Designing a minibinder for a PqqD family protein

The target is a PqqD family protein from a Candidatus Bathyarchaeota archaeon.

Target sequence, possibly one domain of the protein: MKLKFFRESIVLKLSEDWDILEDFNGNSYLLNLKSGEAYEISPVIFRFLSLLDGKKTLKEIIDVLAQTFLNNETFDKSLNFFLKEGLKKGFLKKCFI

Starting binder sequence: PPLTEEEFREFAAFFLEVIRSGEKPSEAEQREGAAIYEEAIERGNARERRIFRALYGDVRRRA

Predicted structure:
Amino acid sequence: MKLKFFRESIVLKLSEDWDILEDFNGNSYLLNLKSGEAYEISPVIFRFLSLLDGKKTLKEIIDVLAQTFLNNETFDKSLNFFLKEGLKKGFLKKCFI
Amino acid sequence: PPLTEEEFREFAAFFLEVIRSGEKPSEAEQREGAAIYEEAIERGNARERRIFRALYGDVRRRA
């Protein structure tokens, strides 16, 4: 599994204005803590975000996901798009240390 | 006692179902939401309280 346009050594974090949660039915959400807006996200994206601890590199997280989920082109494209949008819209941040 | 994981998910599901519906919450839903919110704030940790303030705030605005 390999993401285009990203150095796999980067470390990401979720912005402090956002959090993730899972409901009783197993649906996963990305929640804005200021507005209360909730966006449904896939199980893969939820697992990706749950692994953001400010220490794991992108490569380490992708390697964990590859053990849990079957790699396919749709998964790679959706994760790559999510990373681009997350950095653009600011709910993902780069950790520079 | 702290919220269990099961309780957290049940409380969150209540608010998320109202939010997803896009409809105004009924009076019964508003009363139940207020009761759930009070319990969540009393028993929740700092992270849980922020989540439920955000969710309940959104539900309140829809009423």

Every structure and binding outcome here is a computational prediction, not a measurement.

1. Problem: The starting binder is the template, the best design so far. What happens on changing aspartate 58 to glutamate and arginine 61 to serine in its helix 3? Solution: Predicted affinity is essentially unchanged, and the template stays. Glu58 rests against the target's Gly36, as aspartate does. Ser61 gives up arginine's hydrogen bond to the backbone of target Ser35, which suggests that this bond is dispensable.

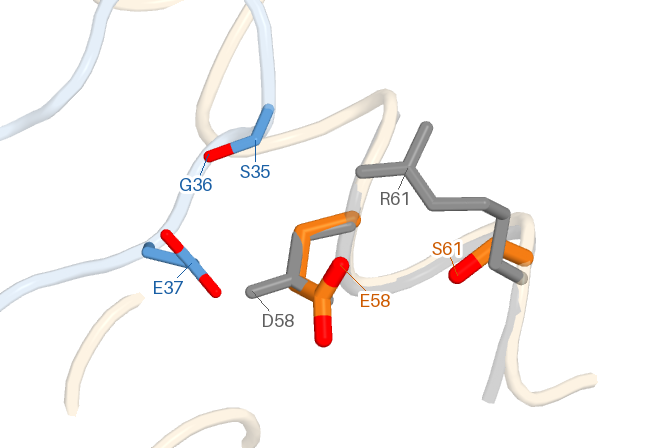
Aspartate 58 to glutamate and arginine 61 to serine near target Ser35, Gly36 and Glu37, with old side chains gray, new ones orange and target residues blue. Here and below, any dashes link polar atoms that lie close in one sampled model; the text counts only contacts that most of the models share.

2. Problem: How does a candidate fare with alanine 54 to valine, also in helix 3? Solution: The predicted loss is large. The template's Ala54 sits against Leu33 in a target loop, whereas the candidate cannot be placed on the target with confidence. There may be room for a methyl group here but not for a branched side chain.

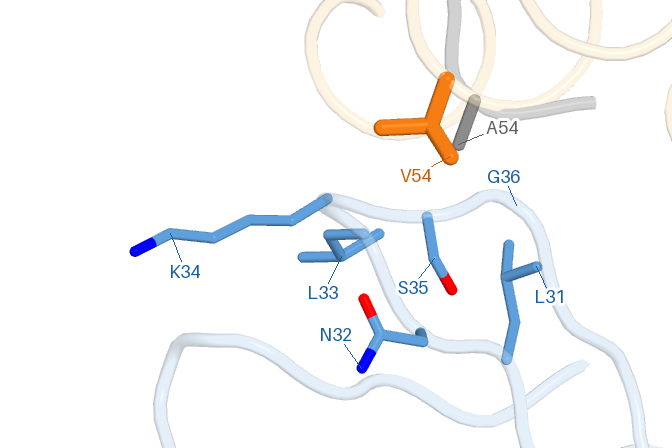
Alanine 54 to valine beside target residues Leu31 through Gly36.

3. Problem: What follows from changing arginine 9 to tryptophan in helix 1? Solution: Predicted affinity is much lower. Arg9 forms a salt bridge with the target's Glu22, lies against its Asp23 and Phe24, and makes a backbone-to-backbone hydrogen bond with Phe24. Trp9 only leans on Glu22, and the binder's Glu10 also loses touch with Phe24. This acidic stretch probably suits a flexible, positive side chain better than a neutral ring.

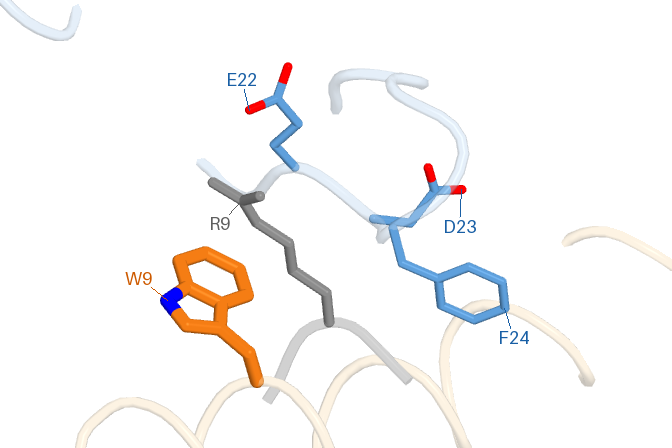
Arginine 9 to tryptophan beside target Glu22, Asp23 and Phe24.

4. Problem: What is the effect of leucine 55 to phenylalanine in helix 3? Solution: The modelled interface deteriorates sharply. Leu55 meets the target's Leu31, and Phe55 reaches Leu21 as well. However, the binder loses the backbone hydrogen bond from Arg9 to target Phe24 and the contact of Asp58 with target Gly36. The ring may gain its extra contact by pushing the binder out of position.

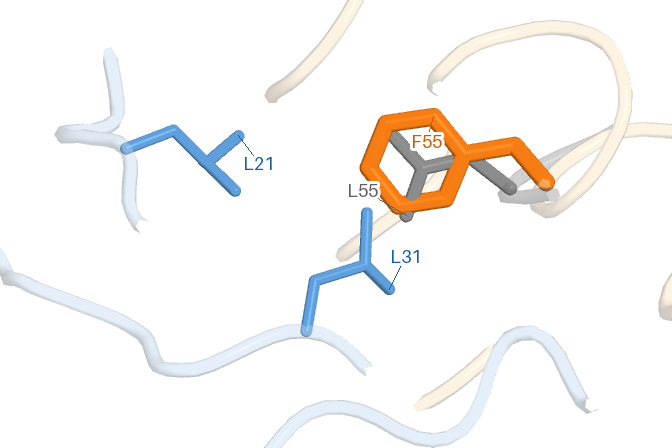
Leucine 55 to phenylalanine beside target Leu21 and Leu31.

5. Problem: A candidate combines isoleucine 51 to methionine with leucine 55 to tyrosine, a helical turn apart. How does it compare? Solution: It shows a large predicted loss. Both original side chains press on Leu31 in a target strand, and with the replacements no reliable binding arrangement emerges. Tyrosine could crowd the site, as phenylalanine seems to, but its effect cannot be separated from methionine's.

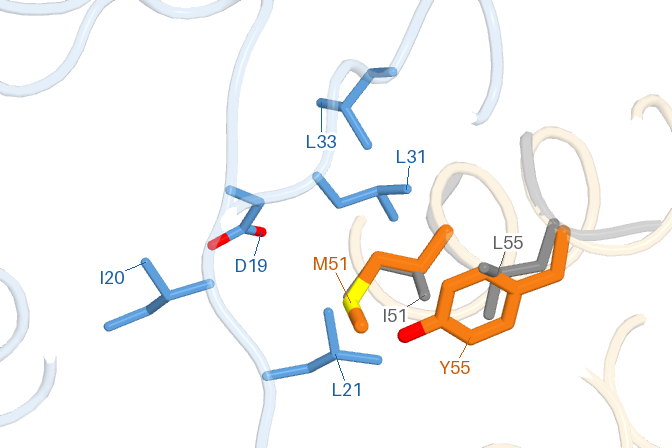
Isoleucine 51 to methionine and leucine 55 to tyrosine, overlaid on the template's pose near target Leu21, Leu31 and Leu33.

6. Problem: What does leucine 55 to histidine do? Solution: Predicted affinity is far lower. The template's hydrophobic contact with target Leu31 gives way to an uncertain placement of the binder. Histidine is flat and polar, so both its shape and its chemistry may be a poor match for this nonpolar spot.

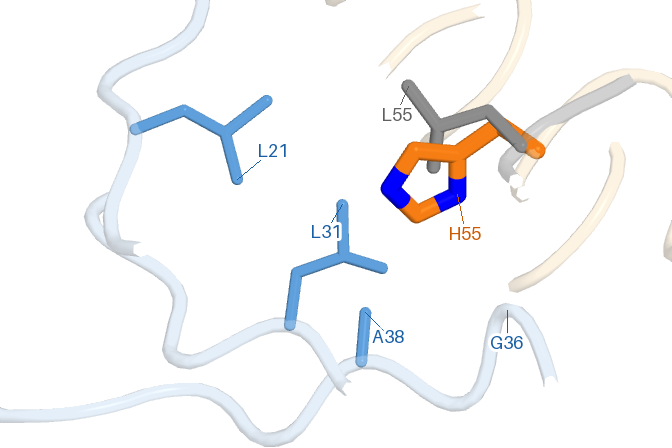
Leucine 55 to histidine, overlaid on the template's pose near target Leu21, Leu31, Gly36 and Ala38.

7. Problem: And leucine 55 to tryptophan? Solution: This too brings a large predicted loss. No dependable model of the complex results, so new contacts cannot be assigned. Every ring tried here fares badly, whether polar or not, suggesting that the space beside target Leu31 fits leucine's aliphatic shape.

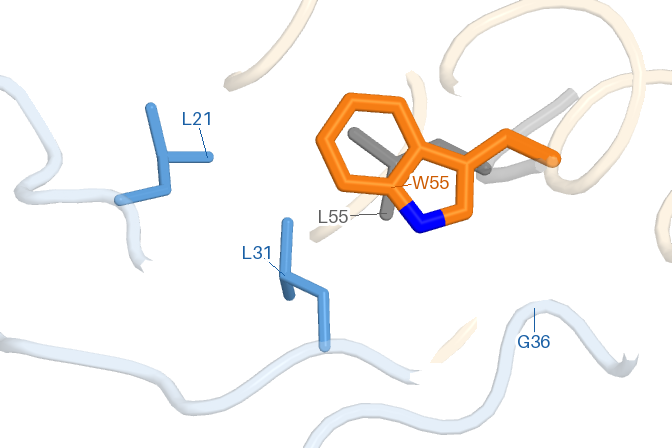
Leucine 55 to tryptophan beside target Leu21, Leu31 and Gly36.

8. Problem: How do alanine 12 to leucine and glutamate 17 to leucine, together in helix 1, affect the design? Solution: The modelled interface deteriorates. Ala12 only grazes the target's Leu21, while Leu12 packs against it. Glu17 brushes target Asn25, while Leu17 has no lasting partner. Elsewhere, binder Ile51 reaches Leu21 and binder Arg20 gains a salt bridge to target Glu40. But binder Phe8 loses Leu21, and Arg9 loses its contact with target Asp23 and its backbone bond to target Phe24. Leu12 may displace Phe8, although neither replacement is tested alone.

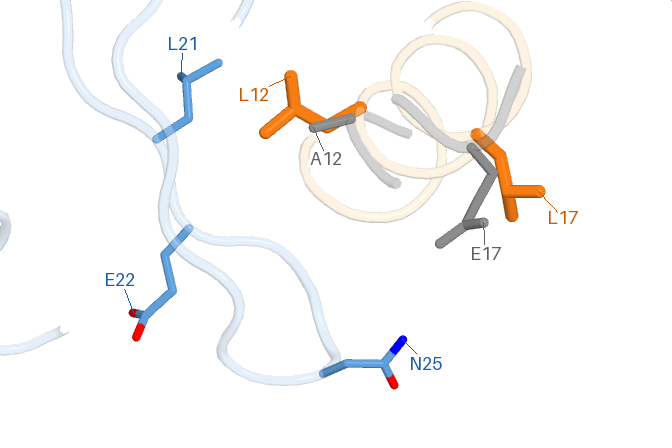
Alanine 12 to leucine and glutamate 17 to leucine near target Leu21, Glu22 and Asn25.

9. Problem: Back in helix 3, what comes of alanine 54 to histidine? Solution: Predicted affinity is much lower. Alanine's contact with target Leu33 gives way to a complex too uncertain to interpret. Histidine and valine differ in chemistry but both exceed alanine in size, which points to limited space.

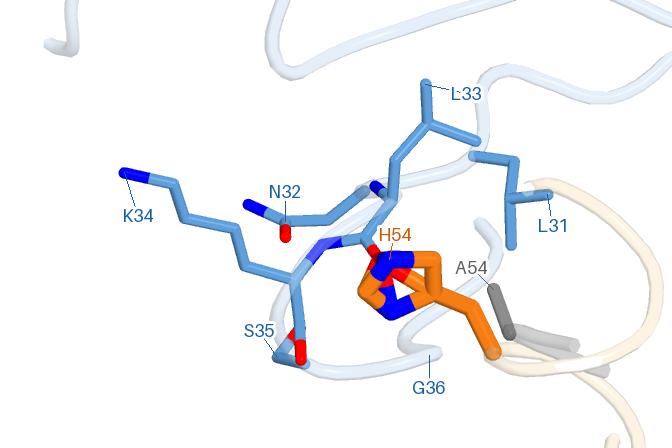
Alanine 54 to histidine beside target residues Leu31 through Gly36.

10. Problem: What results from phenylalanine 8 to leucine in helix 1? Solution: There is a predicted loss. Phe8 lies against the target's Leu21, but Leu8 holds no consistent contact. The neighboring Arg9 adds packing against target Glu22 without making up the difference. Leucine, though hydrophobic, is probably too short to bridge the gap.

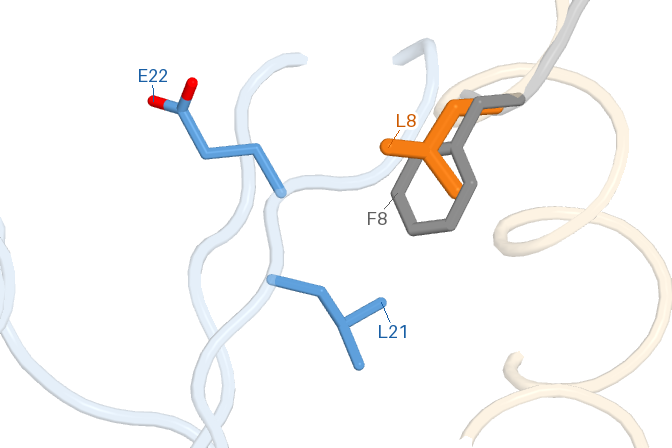
Phenylalanine 8 to leucine near target Leu21 and Glu22.

11. Problem: A candidate pairs phenylalanine 8 to histidine in helix 1 with arginine 50 to asparagine in helix 3. How does it fare? Solution: The modelled interface deteriorates greatly, and the binder's position becomes doubtful. In the template, Phe8 meets target Leu21, while Arg50 only skims target Glu16 and Leu33. Histidine may lack the reach and hydrophobicity that Leu21 calls for, but losing the arginine could also contribute.

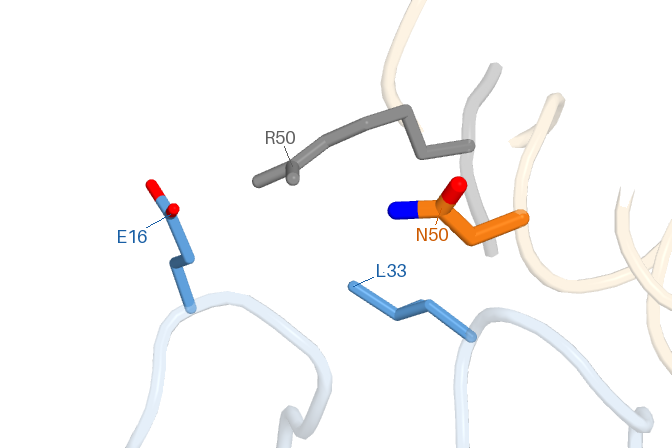
Arginine 50 to asparagine, overlaid on the template's pose near target Glu16 and Leu33.

12. Problem: What is the effect of glutamate 10 to glutamine in helix 1? Solution: Predicted affinity is higher, and this candidate becomes the template. Both side chains rest on Phe24 in a target loop, so the contacts do not explain the gain. One possibility is that removing a negative charge eases repulsion from the target's nearby Glu22 and Asp23.

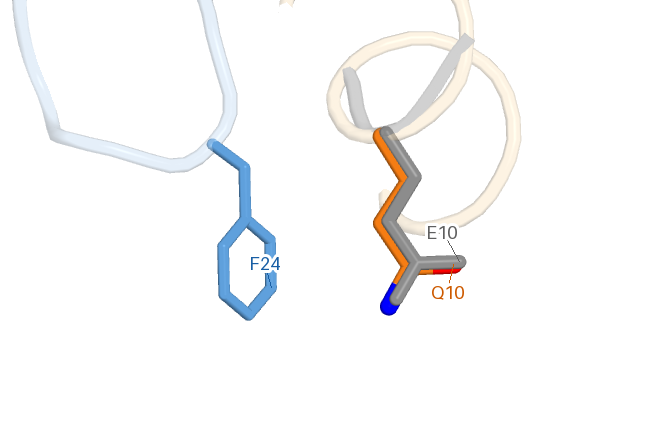
Glutamate 10 to glutamine beside target Phe24.

13. Problem: With Gln10 in place, what do alanine 13 to serine and arginine 20 to glutamine do in helix 1? Solution: The modelled interface improves, and both replacements enter the template. In the preceding template, Ala13 only grazes target Asp23 and Phe24, and Arg20 only grazes target Asn27 and Tyr29. Ser13 now hydrogen-bonds to the backbone of Phe24, while Gln20 lies on Tyr29 and bonds to the backbone of target Ala38. Binder Arg9 loses its backbone bond to Phe24, evidently a tolerable cost. The new polar groups seem well placed to meet exposed backbone, though the credit cannot be divided between them.

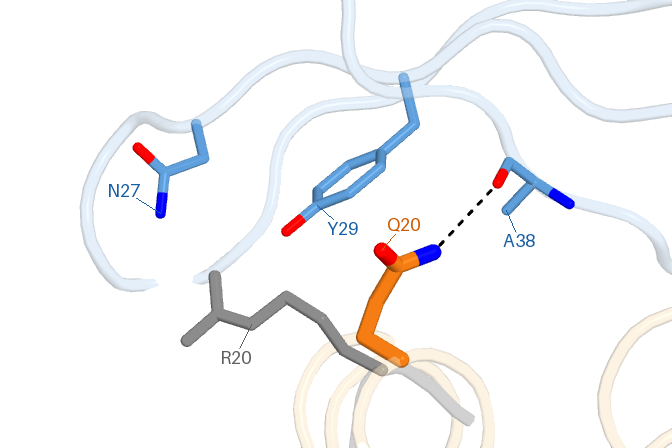
Arginine 20 to glutamine near target Asn27, Tyr29 and Ala38.

14. Problem: How does the template respond to leucine 16 to asparagine in helix 1 plus arginine 47 to lysine in helix 3? Solution: A large predicted loss follows, with no trustworthy placement of the binder. Leu16 packs against the target's Leu21 and Tyr29. Arg47 forms a salt bridge with target Asp19 and a hydrogen bond to the backbone of target Ile20. Asparagine removes nonpolar surface, and lysine keeps the charge but lacks arginine's broad hydrogen-bonding head. Either could be responsible.

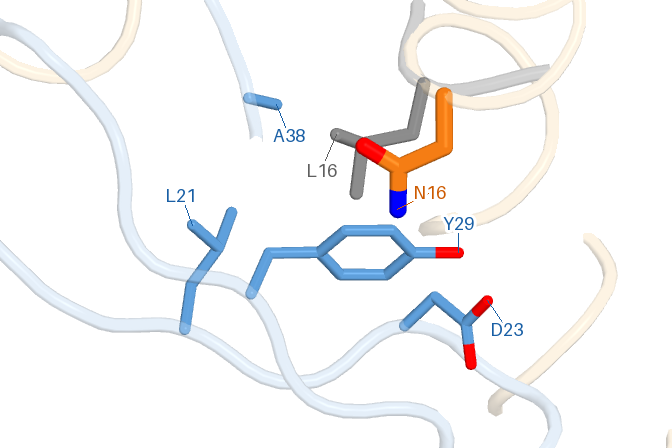
Leucine 16 to asparagine, overlaid on the template's pose near target Leu21, Asp23, Tyr29 and Ala38.

15. Problem: What happens with arginine 50 to tyrosine and alanine 54 to glutamate in helix 3? Solution: Predicted affinity is far lower, and the binding arrangement is unresolved. In this template, Arg50 hydrogen-bonds to the backbone of target Glu16, and Ala54 touches target Leu33. Glutamate adds bulk and charge where space already appears tight, though the tyrosine may share the blame.

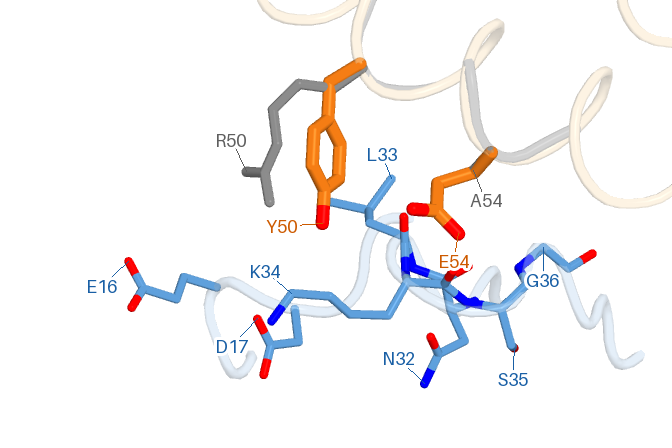
Arginine 50 to tyrosine and alanine 54 to glutamate, overlaid on the template's pose near target Glu16, Asp17 and Asn32 through Gly36.

16. Problem: What about arginine 47 to asparagine together with alanine 54 to tyrosine? Solution: The modelled interface deteriorates severely, leaving the binder's placement uncertain. Short, neutral asparagine cannot reproduce the salt bridge to target Asp19 and may not reach the backbone of target Ile20. Tyrosine probably crowds target Leu33. Since other enlargements of Ala54 fare as badly alone, this result says little about position 47.

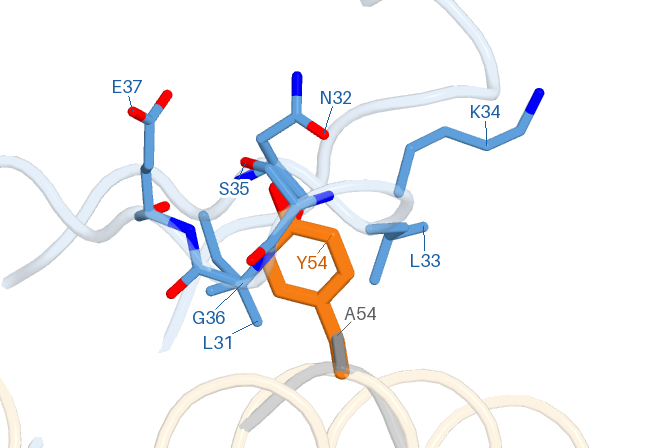
Alanine 54 to tyrosine, overlaid on the template's pose near target residues Leu31 through Glu37.

17. Problem: How does a candidate with glutamine 10 to tryptophan and glutamine 20 to tyrosine compare? Solution: Its predicted affinity is lower. Trp10 still rests on target Phe24. Tyr20 keeps glutamine's contact with target Tyr29 and its bond to the backbone of target Ala38, and adds a bond to the backbone of target Glu40. However, binder Leu16 loses contact with target Leu21. One or both rings may shift helix 1 enough to loosen that packing.

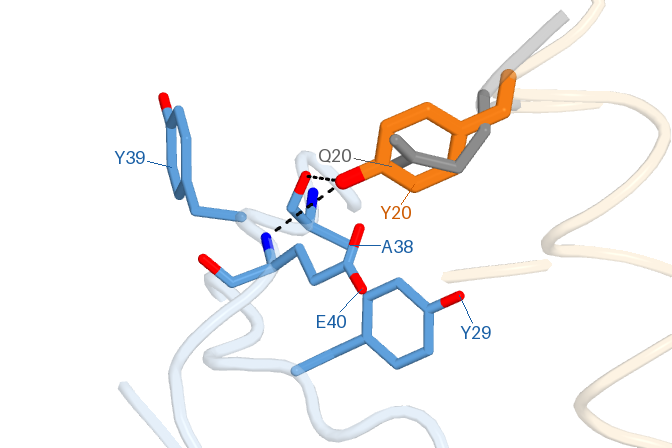
Glutamine 20 to tyrosine near target Tyr29, Ala38, Tyr39 and Glu40.

18. Problem: What follows from proline 1 to serine, in the binder's terminal loop, and arginine 60 to leucine, in helix 3? Solution: Predicted affinity is about the same, and the template is retained. Neither position holds a stable contact with the target before or after, which probably explains the indifference.

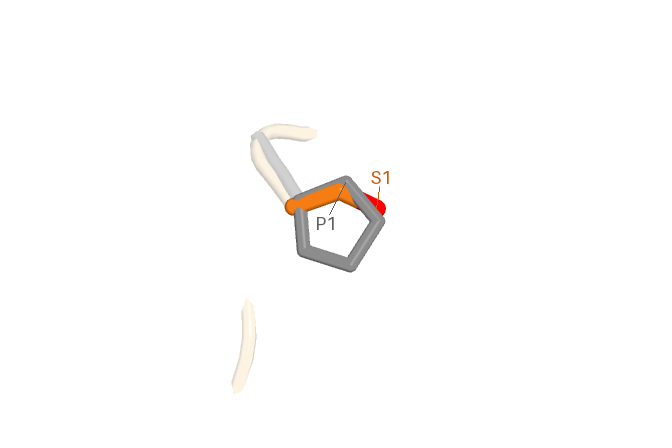
Proline 1 to serine, with no target residue close enough to be drawn.

The best design overall is candidate 13, carrying glutamate 10 to glutamine, alanine 13 to serine and arginine 20 to glutamine. Its interface is modelled with confidence, and its predicted affinity is much higher than the starting binder's.

Final sequence: PPLTEEEFRQFASFFLEVIQSGEKPSEAEQREGAAIYEEAIERGNARERRIFRALYGDVRRRA

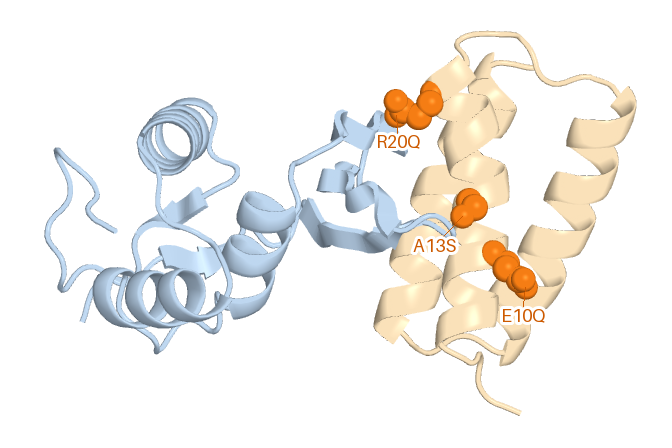
The whole final complex, with the target pale blue, the binder pale orange and the side chains that differ from the start as orange spheres.

For this target, the predictions favor closely fitted hydrophobic side chains on binder helices 1 and 3. Phe8 offers a long nonpolar ring to the target's Leu21, and Leu16 covers Leu21 and Tyr29. Binder Ile51 and Leu55 supply aliphatic surface to target Leu31, while Ala54 stays small against target Leu33. Of these, positions 8, 54 and 55 have the firmest support, because they are tested singly.

Around that core, the predictions favor arginine at binder position 9, facing target Glu22. The best design also keeps Arg47 at target Asp19 and Ile20, and Arg50 at the backbone of target Glu16, although neither is tested alone. Neutral polar side chains suit the rest of the helix 1 contact: Gln10 on target Phe24 and, as a pair, Ser13 and Gln20 bonding to the backbone of target Phe24 and Ala38. Binder positions 1, 58, 60 and 61 appear tolerant of the replacements tried.

The predictions argue against enlarging binder Ala54, putting a ring at position 55, shortening Phe8 or trading Arg9 for tryptophan. They also warn against added bulk that makes a new contact while disturbing the existing packing on the target's Leu21.